The target was a thioesterase (YiiD_Cterm) from Calycomorphotria hydatis, possibly a single domain of the full protein. Its binding site combined a largely nonpolar helical face, an N-terminal strand, a pair of arginines and both chain ends.

Target sequence: MGAVVTEISSESVQIEAPLKANINHRETAFGGSLNAIATLAGWALLHFRLRQEGFRGRLVIQRSQTDFHYPVEEDFIAVCHVPPEKEWAKFLAALKRRGRARVDLVSYVGPIDNPAVTLHGRFVAITLEPGSSYEVSG

Starting binder, a 117-residue nanobody: QVQLVESGGGLVQPGGSLRLSCAASRSFEDVLILGWYRQAPGKERESVASHLAAVGSEYADSVKGRFTISRDNAKNTVYLQMNSLKPEDTAVYYCTTLYLDRKASSWGQGTQVTVSS

Predicted complex (target, then binder):
């Protein structure tokens, strides 16, 4: 895929990928690559934020829905912004109380005002017991 | 700075198998992408296999069903199991990682795989 992280902060994650490594027979980006990079942006944001909270555990995607609005014909950027602070606070409170919580994130590819791809992802965080190894699903 | 050391390359006959290893100097806890690339003489470097956080494993069409990426988090090691090798698989194979807090992927030095009669 050739992806690189171009921004990582508490507010957003931005990941770039080259068209060349992700091109289909019509010289546009594969839908699979677009879906993958948008999912990865959401995971990266959530993982980054949870590390700042001292979280140790598993982070998996439970459900996603991807809308492809128009073809991607150039190098592309996936962005995920933090959810509203109220939703974030509810997520953290549930995670602390039950050891498991869900949060919905929205990632997009292309300009924020006219994205080529929109992904709605439901992520689940699960606290591991102290001393457990961290694992990434796959 | 992440150091990556590939091993397990060599000379093998067509139809044979090899297992490549890549030892990382850093835990995979914050890794976004683990990958294997290859470069044959006179060709551009191409992706062979990748593992992406939350997404899973992806393969080039030319290696699907023959190659398998895997990882051992306790050893900070990523593997490429290569079965049913063909002369077209002859290349230098590179391990790559992209960590959450890094702007760019890290790359190993490469290991040579030669498939020849």
């Amino acid at each position: 895929m050739g992806a690189v992280v171009t921004e990582i902060s508490s507010e957003s994650v931005q990941i770039e990928a080259p068209l060349k490594a992700n091109i289909n027979h019509r010289e546009t980006a594969f839908g699979g690559s677009l879906n993958a990079i948008a999912t990865l942006a959401g995971w990266a944001l959530l993982h980054f934020r949870l590390r700042q909270e001292g979280f140790r555990g598993r982070l998996v995607i439970q459900r996603s829905q991807t809308d492809f609005h128009y073809p991607v014909e150039e190098d592309f950027i996936a962005v995920c912004h933090v959810p509203p602070e109220k939703e974030w606070a509810k997520f953290l409170a549930a995670l602390k109380r039950r050891g498991r919580a869900r949060v919905d994130l929205v990632s997009y590819v292309g300009p924020i005002d006219n994205p080529a791809v929109t992904l709605h992802g439901r992520f689940v965080a699960i606290t591991l017991e102290p001393g457990s190894s961290y694992e990434v699903s796959g | 700075q992440v150091q990556l050391v590939e091993s397990g390359g060599g000379l093998v006959q067509p139809g044979g198998s090899l297992r490549l290893s890549c030892a990382a100097s850093r835990s995979f806890e914050d890794v976004l992408i683990l990958g294997w690339y290859r470069q044959a003489p006179g060709k551009e470097r191409e992706s062979v296999a990748s593992h992406l956080a939350a997404v899973g494993s992806e393969y080039a069409d030319s290696v699907k069903g023959r190659f398998t990426i895997s990882r051992d988090n306790a050893k900070n090691t990523v593997y490429l199991q290569m079965n049913s090798l063909k002369p077209e698989d002859t290349a230098v194979y590179y391990c790559t990682t992209l960590y959450l807090d890094r702007k760019a992927s890290s790359w190993g030095q490469g290991t040579q795989v030669t498939v020849s009669s």

Numbering ran sequentially along each chain, not by an antibody scheme. Initially, the binder's CDR1 loop formed salt bridges with target Arg51 and Arg56, CDR2 lay against the helix carrying target Trp43, and CDR3 reached target Ile8 and Phe48. All structures and binding changes were computed rather than measured, with each variant judged by its predicted interface.

## Trial 1: V31F, L98I, K103I

Binder Val31 only grazed target Trp43, while binder Leu98 and Lys103 skimmed the target's N-terminal strand. Together, V31F, L98I and K103I were predicted to benefit binding, and the variant became the running best.

The pose shifted. Ile98 settled on target Val5 and Ile103 along target Val5 through Ile8, while Phe31 still only brushed the tryptophan. Better strand coverage probably helped, although no single mutation could be credited.

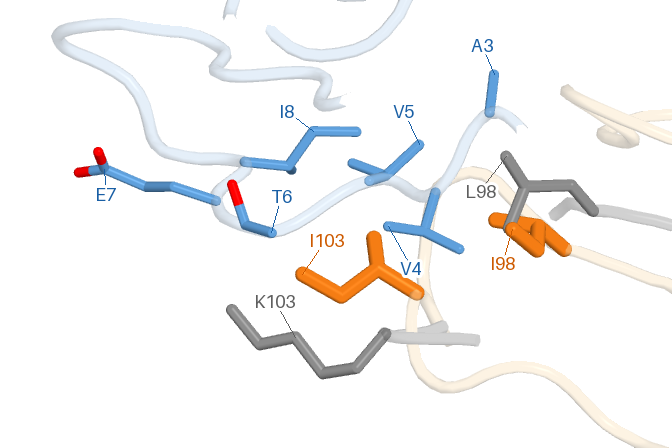
K103I and L98I beside target Ala3 through Ile8, with old side chains gray, new ones orange and target residues blue. These views use one predicted model apiece and draw its polar contacts as dashes; the text counts only contacts that most of the models share.

## Trial 2: D30S, S50G, E58L

Binder Asp30 formed a salt bridge with target Arg51; binder Ser50 grazed the target's N-terminus, and binder Glu58 rested on target Met1. In the model, D30S, S50G and E58L together strongly disfavored binding and were dropped.

No reliable pose emerged. Losing the salt bridge was one plausible cause among three simultaneous changes.

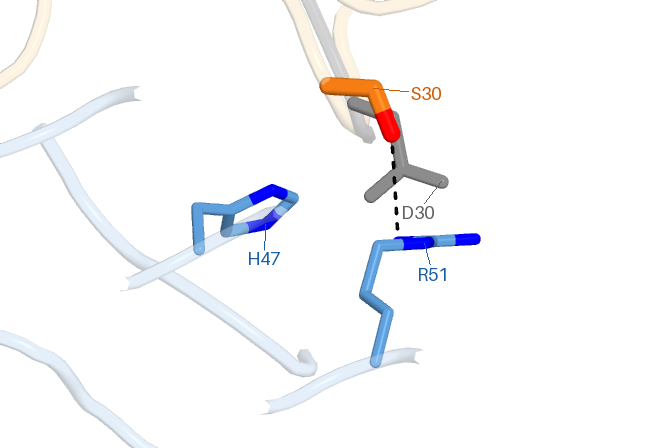
D30S with target His47 and Arg51.

## Trial 3: I103L

Ile103, in CDR3, lay along target Val5, Thr6, Glu7 and Ile8. With I103L, the nanobody was predicted to bind more loosely, so isoleucine stayed.

Leucine lost target Thr6, and binder Leu52 left target Leu40. Since the two side chains are isomers, fit along the strand seemed to depend on branching.

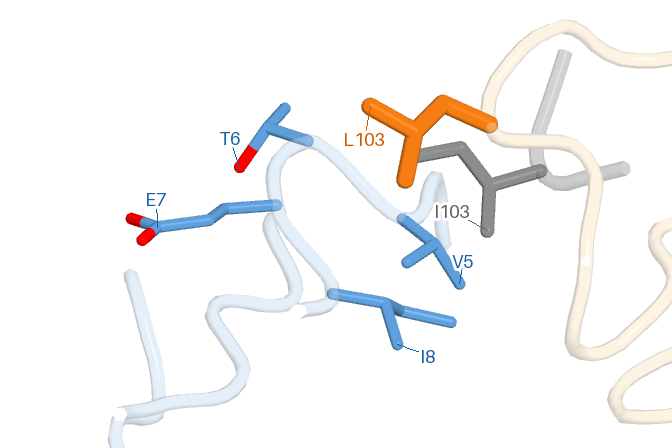
I103L beside target Val5 through Ile8.

## Trial 4: S105I

Ser105, also in CDR3, made only glancing contact with target Val4. Predicted affinity for S105I was higher than for the running best, and the mutation was carried forward.

Isoleucine packed against that valine, and binder Leu52 gained target Ala36. A larger nonpolar side chain probably covered the valine better than serine could.

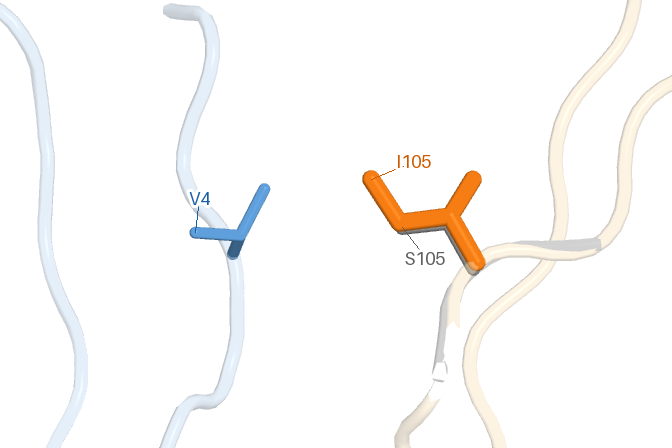
S105I next to target Val4.

## Trial 5: E29R, I33V, L100N

Binder Glu29 paired with target Arg51 and Arg56, Ile33 touched target Ala3 and Leu40, and Leu100 sat among target Ile8, His47, Phe48 and Arg51. Combining E29R, I33V and L100N was predicted to be highly detrimental, and none was kept.

The binder could not be placed with confidence. Charge repulsion and lost nonpolar packing could both have contributed.

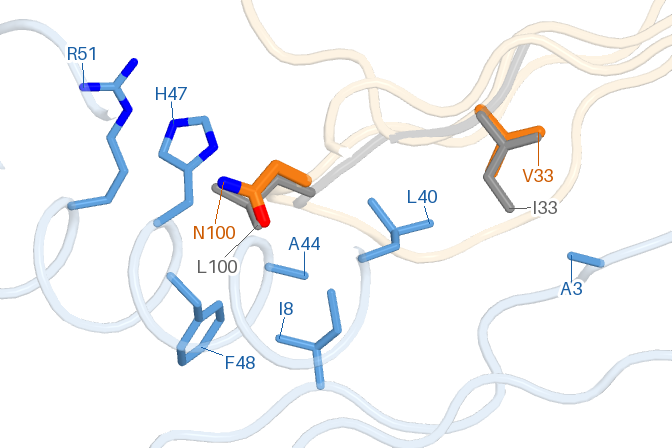
L100N and I33V, overlaid on the earlier pose, with target Ala3, Ile8, Leu40, His47 and Phe48.

## Trial 6: I103L

With Ile105 now present, binder Ile103 still spanned target Val5 through Ile8. In this background, I103L disfavored modelled binding and was set aside.

Contact with target Thr6 disappeared again. Binder Phe31 gained target Val136 and binder Ser50 hydrogen-bonded to the target's Met1 backbone, but these gains apparently did not compensate.

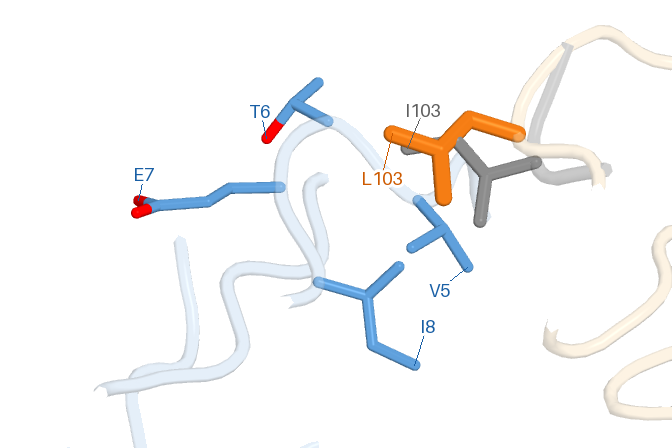
I103L with target Val5, Thr6, Glu7 and Ile8.

## Trial 7: A54F

Ala54, in CDR2, rested against target Trp43. The A54F variant was expected to bind less tightly than the running best, so alanine remained.

Phenylalanine kept that contact and added target Thr39, Val60, Ile61 and Phe123. However, binder Leu32 lost target Ala44, and binder Leu52 lost target Ala36. Accommodating the ring may have cost more in neighboring packing than it gained locally.

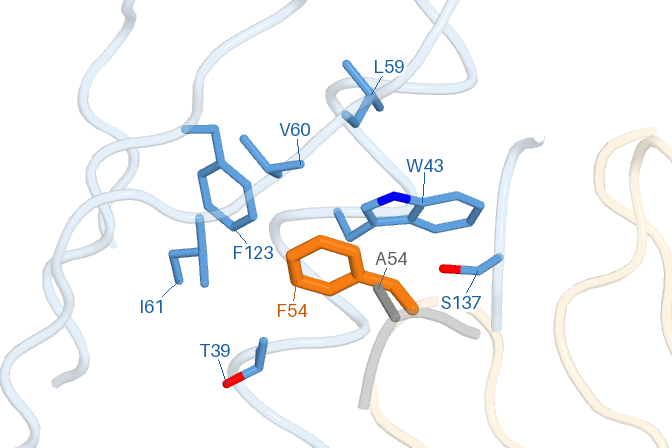
A54F among target Thr39, Trp43, Val60, Ile61 and Phe123.

## Trial 8: V55H

Val55, in CDR2, covered target Ala36, Thr39 and Leu40. Computed affinity for V55H was far lower, and the mutation was discarded.

There was no dependable pose to inspect. Histidine, larger and more polar than valine, probably fitted this mostly nonpolar stretch of helix poorly.

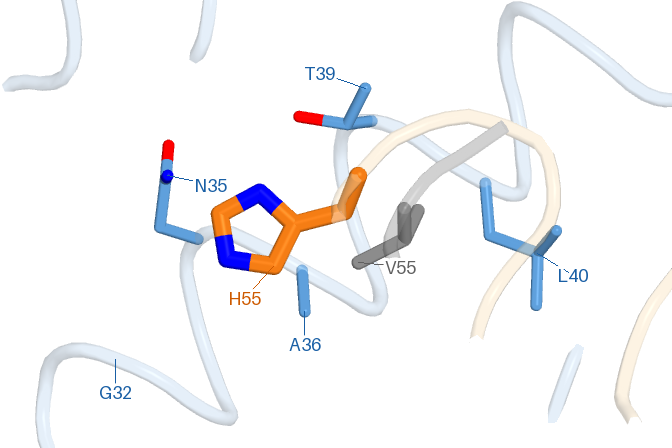
V55H near target Ala36, Thr39 and Leu40.

## Trial 9: D30Y

Asp30, in CDR1, made a hydrogen bond to target His47 and a salt bridge to target Arg51. D30Y was predicted to harm binding greatly and was not retained.

Tyrosine lay against both residues and hydrogen-bonded to target Arg56, but carried no charge. Binder Glu29 also lost its bridge to target Arg51, so leaving that arginine without either acidic partner was the likely cost.

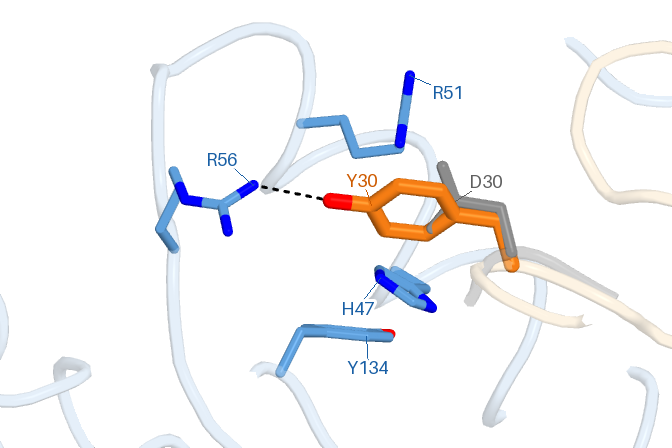
D30Y with target His47, Arg51, Arg56 and Tyr134.

## Trial 10: I33F

Ile33, in CDR1, touched target Ala3 and Leu40. I33F strongly disfavored binding in the prediction, leaving the running best unchanged.

The model found no convincing arrangement. Both side chains are hydrophobic, so the ring's size or shape was the likelier problem.

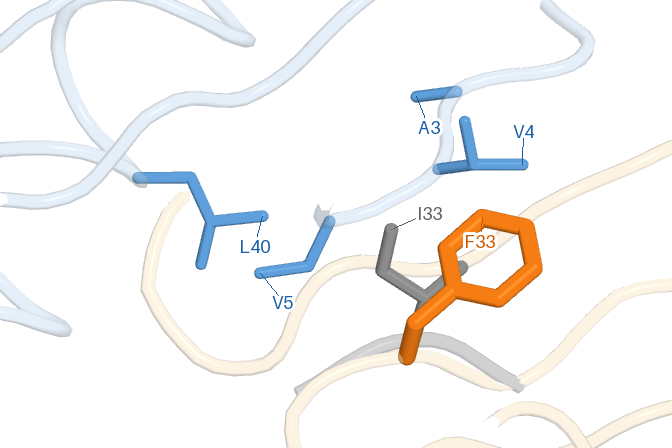
I33F, overlaid on the earlier pose, with target Ala3, Val4, Val5 and Leu40.

## Trial 11: E58I

Glu58, in CDR2, leaned on target Met1. With E58I, predicted binding was much looser, and glutamate stayed.

Isoleucine touched target Ala36 instead. Binder Ser50 gained a hydrogen bond to the target's Met1 backbone, while binder Ile98 lost target Val4. Giving up the methionine packing may have mattered, though the contacts did not explain so large a drop.

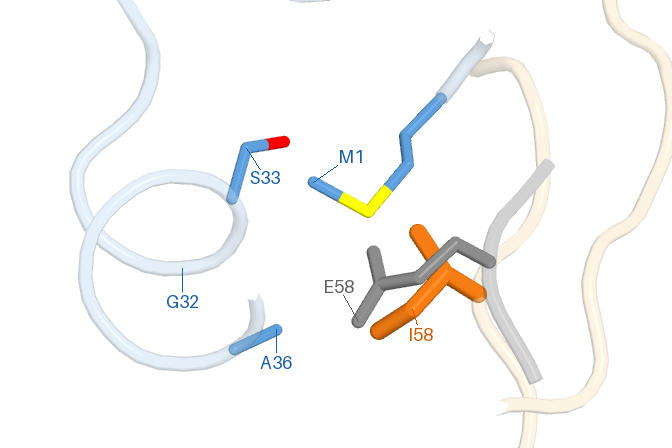
E58I near target Met1, Gly32, Ser33 and Ala36.

## Trial 12: L32R

Leu32, in CDR1, nestled against target Trp43 and Ala44. Modelled affinity for L32R fell far below that of the running best, and leucine was retained.

No trustworthy pose resulted. Arginine would presumably have forced a long, charged side chain into a nonpolar patch, where shedding water is costly.

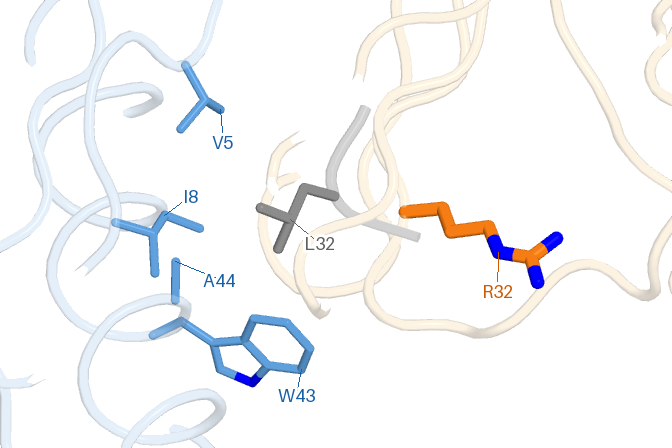
L32R, overlaid on the earlier pose, with target Val5, Ile8, Trp43 and Ala44.

## Trial 13: L100S

Leu100, in CDR3, contacted both the target's strand, at Ile8, and its helix, at His47, Phe48 and Arg51. L100S was predicted to be severely detrimental and was rejected.

The binder's placement became uncertain. Small, polar serine probably could not fill the space between strand and helix.

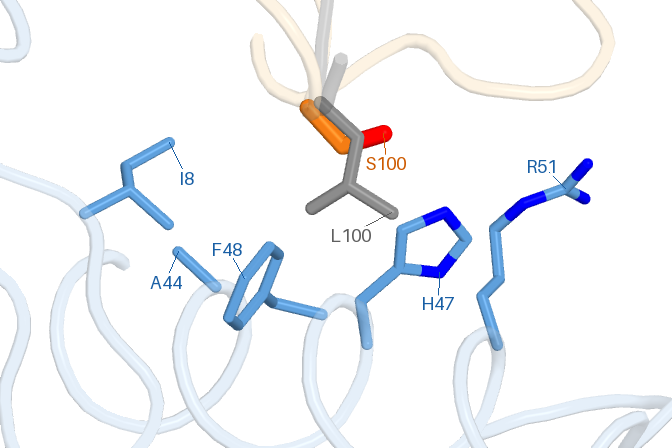
L100S among target Ile8, Ala44, His47, Phe48 and Arg51.

## Trial 14: D30L

Binder Asp30 still held target His47 and Arg51 through polar interactions. D30L heavily disfavored computed binding, so aspartate remained.

Leucine merely rested against the arginine, and binder Leu52 and Ile98 lost target Ala36 and Val4, respectively. Because leucine roughly resembles aspartate in shape, the result pointed to the missing carboxylate.

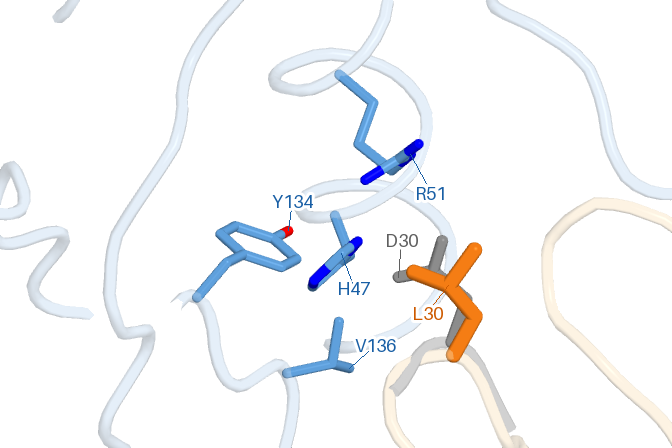
D30L with target His47, Arg51, Tyr134 and Val136.

## Trial 15: E58Y

Binder Glu58 lay against target Met1 without forming a salt bridge. The E58Y variant was predicted to bind more tightly and became the running best.

Tyrosine kept target Met1 and added target Ala36, while binder Phe31 gained target Ser137. The hydrogen bond from binder Ser50 appeared too, but it had also accompanied E58I. The likelier advantage was a ring that spanned both methionine and alanine, where isoleucine had traded one for the other.

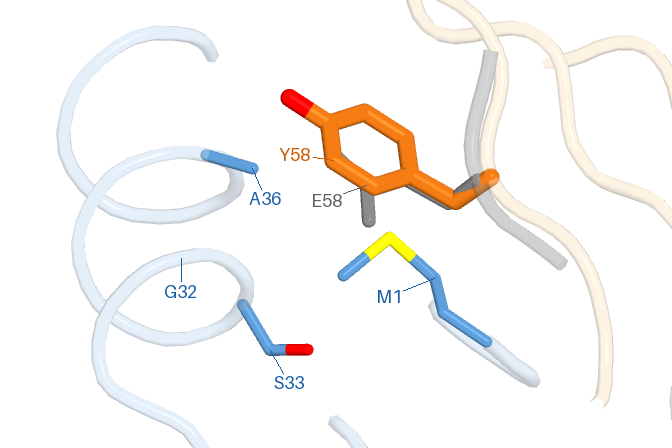
E58Y near target Met1, Gly32, Ser33 and Ala36.

## Trial 16: I98G

Ile98, in CDR3, sat on target Val4 and Val5. Predicted affinity for I98G was much lower, and isoleucine was kept.

Glycine made no lasting target contact. Despite some new packing elsewhere, binder Ile103 lost target Val5, and binder Asp30 lost its hydrogen bond to target His47. Removing the side chain probably left a gap and loosened the loop.

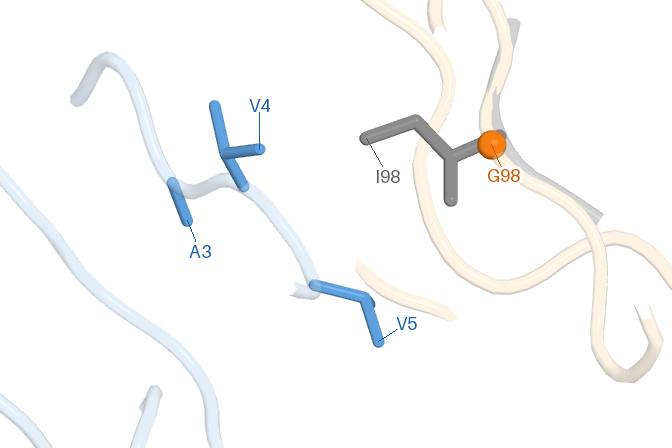
I98G beside target Ala3, Val4 and Val5.

## Trial 17: D30W

Binder Asp30 retained its bonds to target His47 and Arg51 in the running best. D30W was expected to be very damaging to binding and was dropped.

Tryptophan covered both residues but reproduced neither bond, and binder Leu100 lost target Ile8. Binder Asp101 picked up a salt bridge to target Arg51, apparently an inadequate substitute for an acid at position 30.

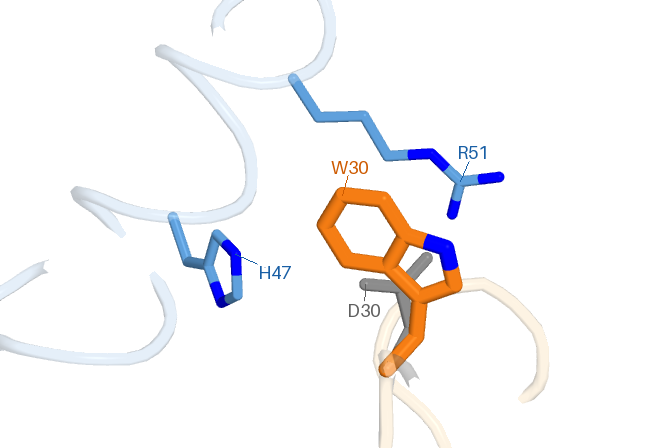
D30W with target His47 and Arg51.

## Trial 18: E29D

Glu29, in CDR1, formed salt bridges with target Arg51 and Arg56 and touched target Tyr134. With E29D, the nanobody was predicted to bind about as well as the running best, which stayed unchanged.

The shorter aspartate lost those contacts and only brushed target His47 and Glu135 through Ser137. The bridges may have contributed little, or a nearby negative charge may have sufficed.

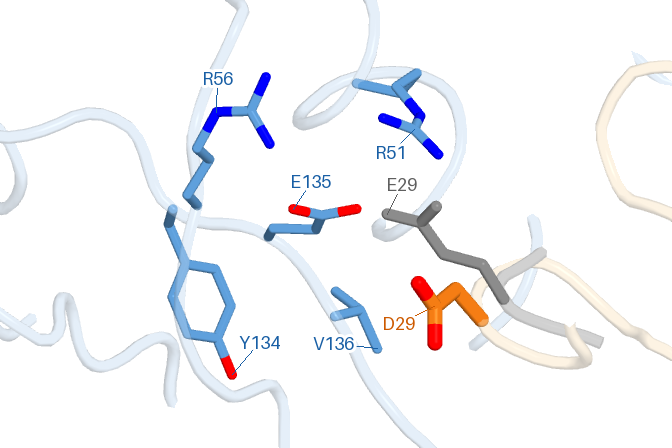
E29D near target Arg51, Arg56, Tyr134, Glu135 and Val136.

## The resulting design

The overall best came from trial 15 and carried V31F, E58Y, L98I, K103I and S105I. It was predicted to bind far better than the starting nanobody, with a confidently modelled interface.

Final sequence: QVQLVESGGGLVQPGGSLRLSCAASRSFEDFLILGWYRQAPGKERESVASHLAAVGSYYADSVKGRFTISRDNAKNTVYLQMNSLKPEDTAVYYCTTIYLDRIAISWGQGTQVTVSS

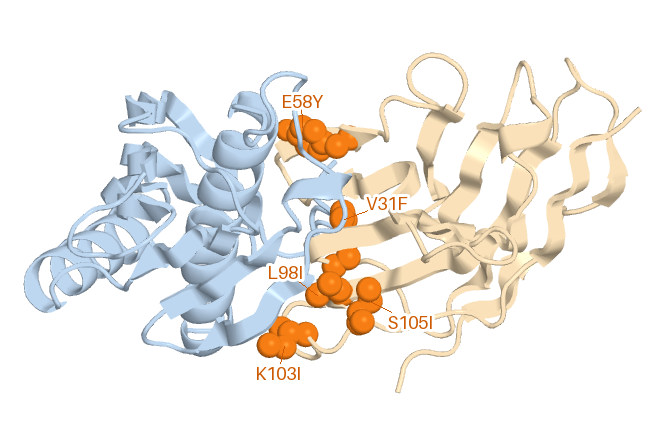
The whole final complex, with the target pale blue, the binder pale orange and side chains that differ from the start as orange spheres.

The predictions favored a broad hydrophobic surface with an acidic anchor. That anchor was binder Asp30, facing target His47 and Arg51, whereas binder position 29 accepted either acid. Along the target's N-terminal strand, they favored isoleucine at binder positions 98, 103 and 105, although the Ile105 contact did not persist in the final model. Against the target's helical face, they favored binder Leu32, Ile33, Val55 and Leu100, a small Ala54, and a Tyr58 that also reached target Met1.

The changes to avoid, by the same predictions, were replacing the binder's acid at 30, adding charge or polarity at 32, 55 or 100, placing phenylalanine at 33 or 54, and removing the side chain at 98. Hydrophobicity alone was not enough: isoleucine at 58 and leucine at 103 both weakened predicted binding, suggesting that shape also had to match each patch.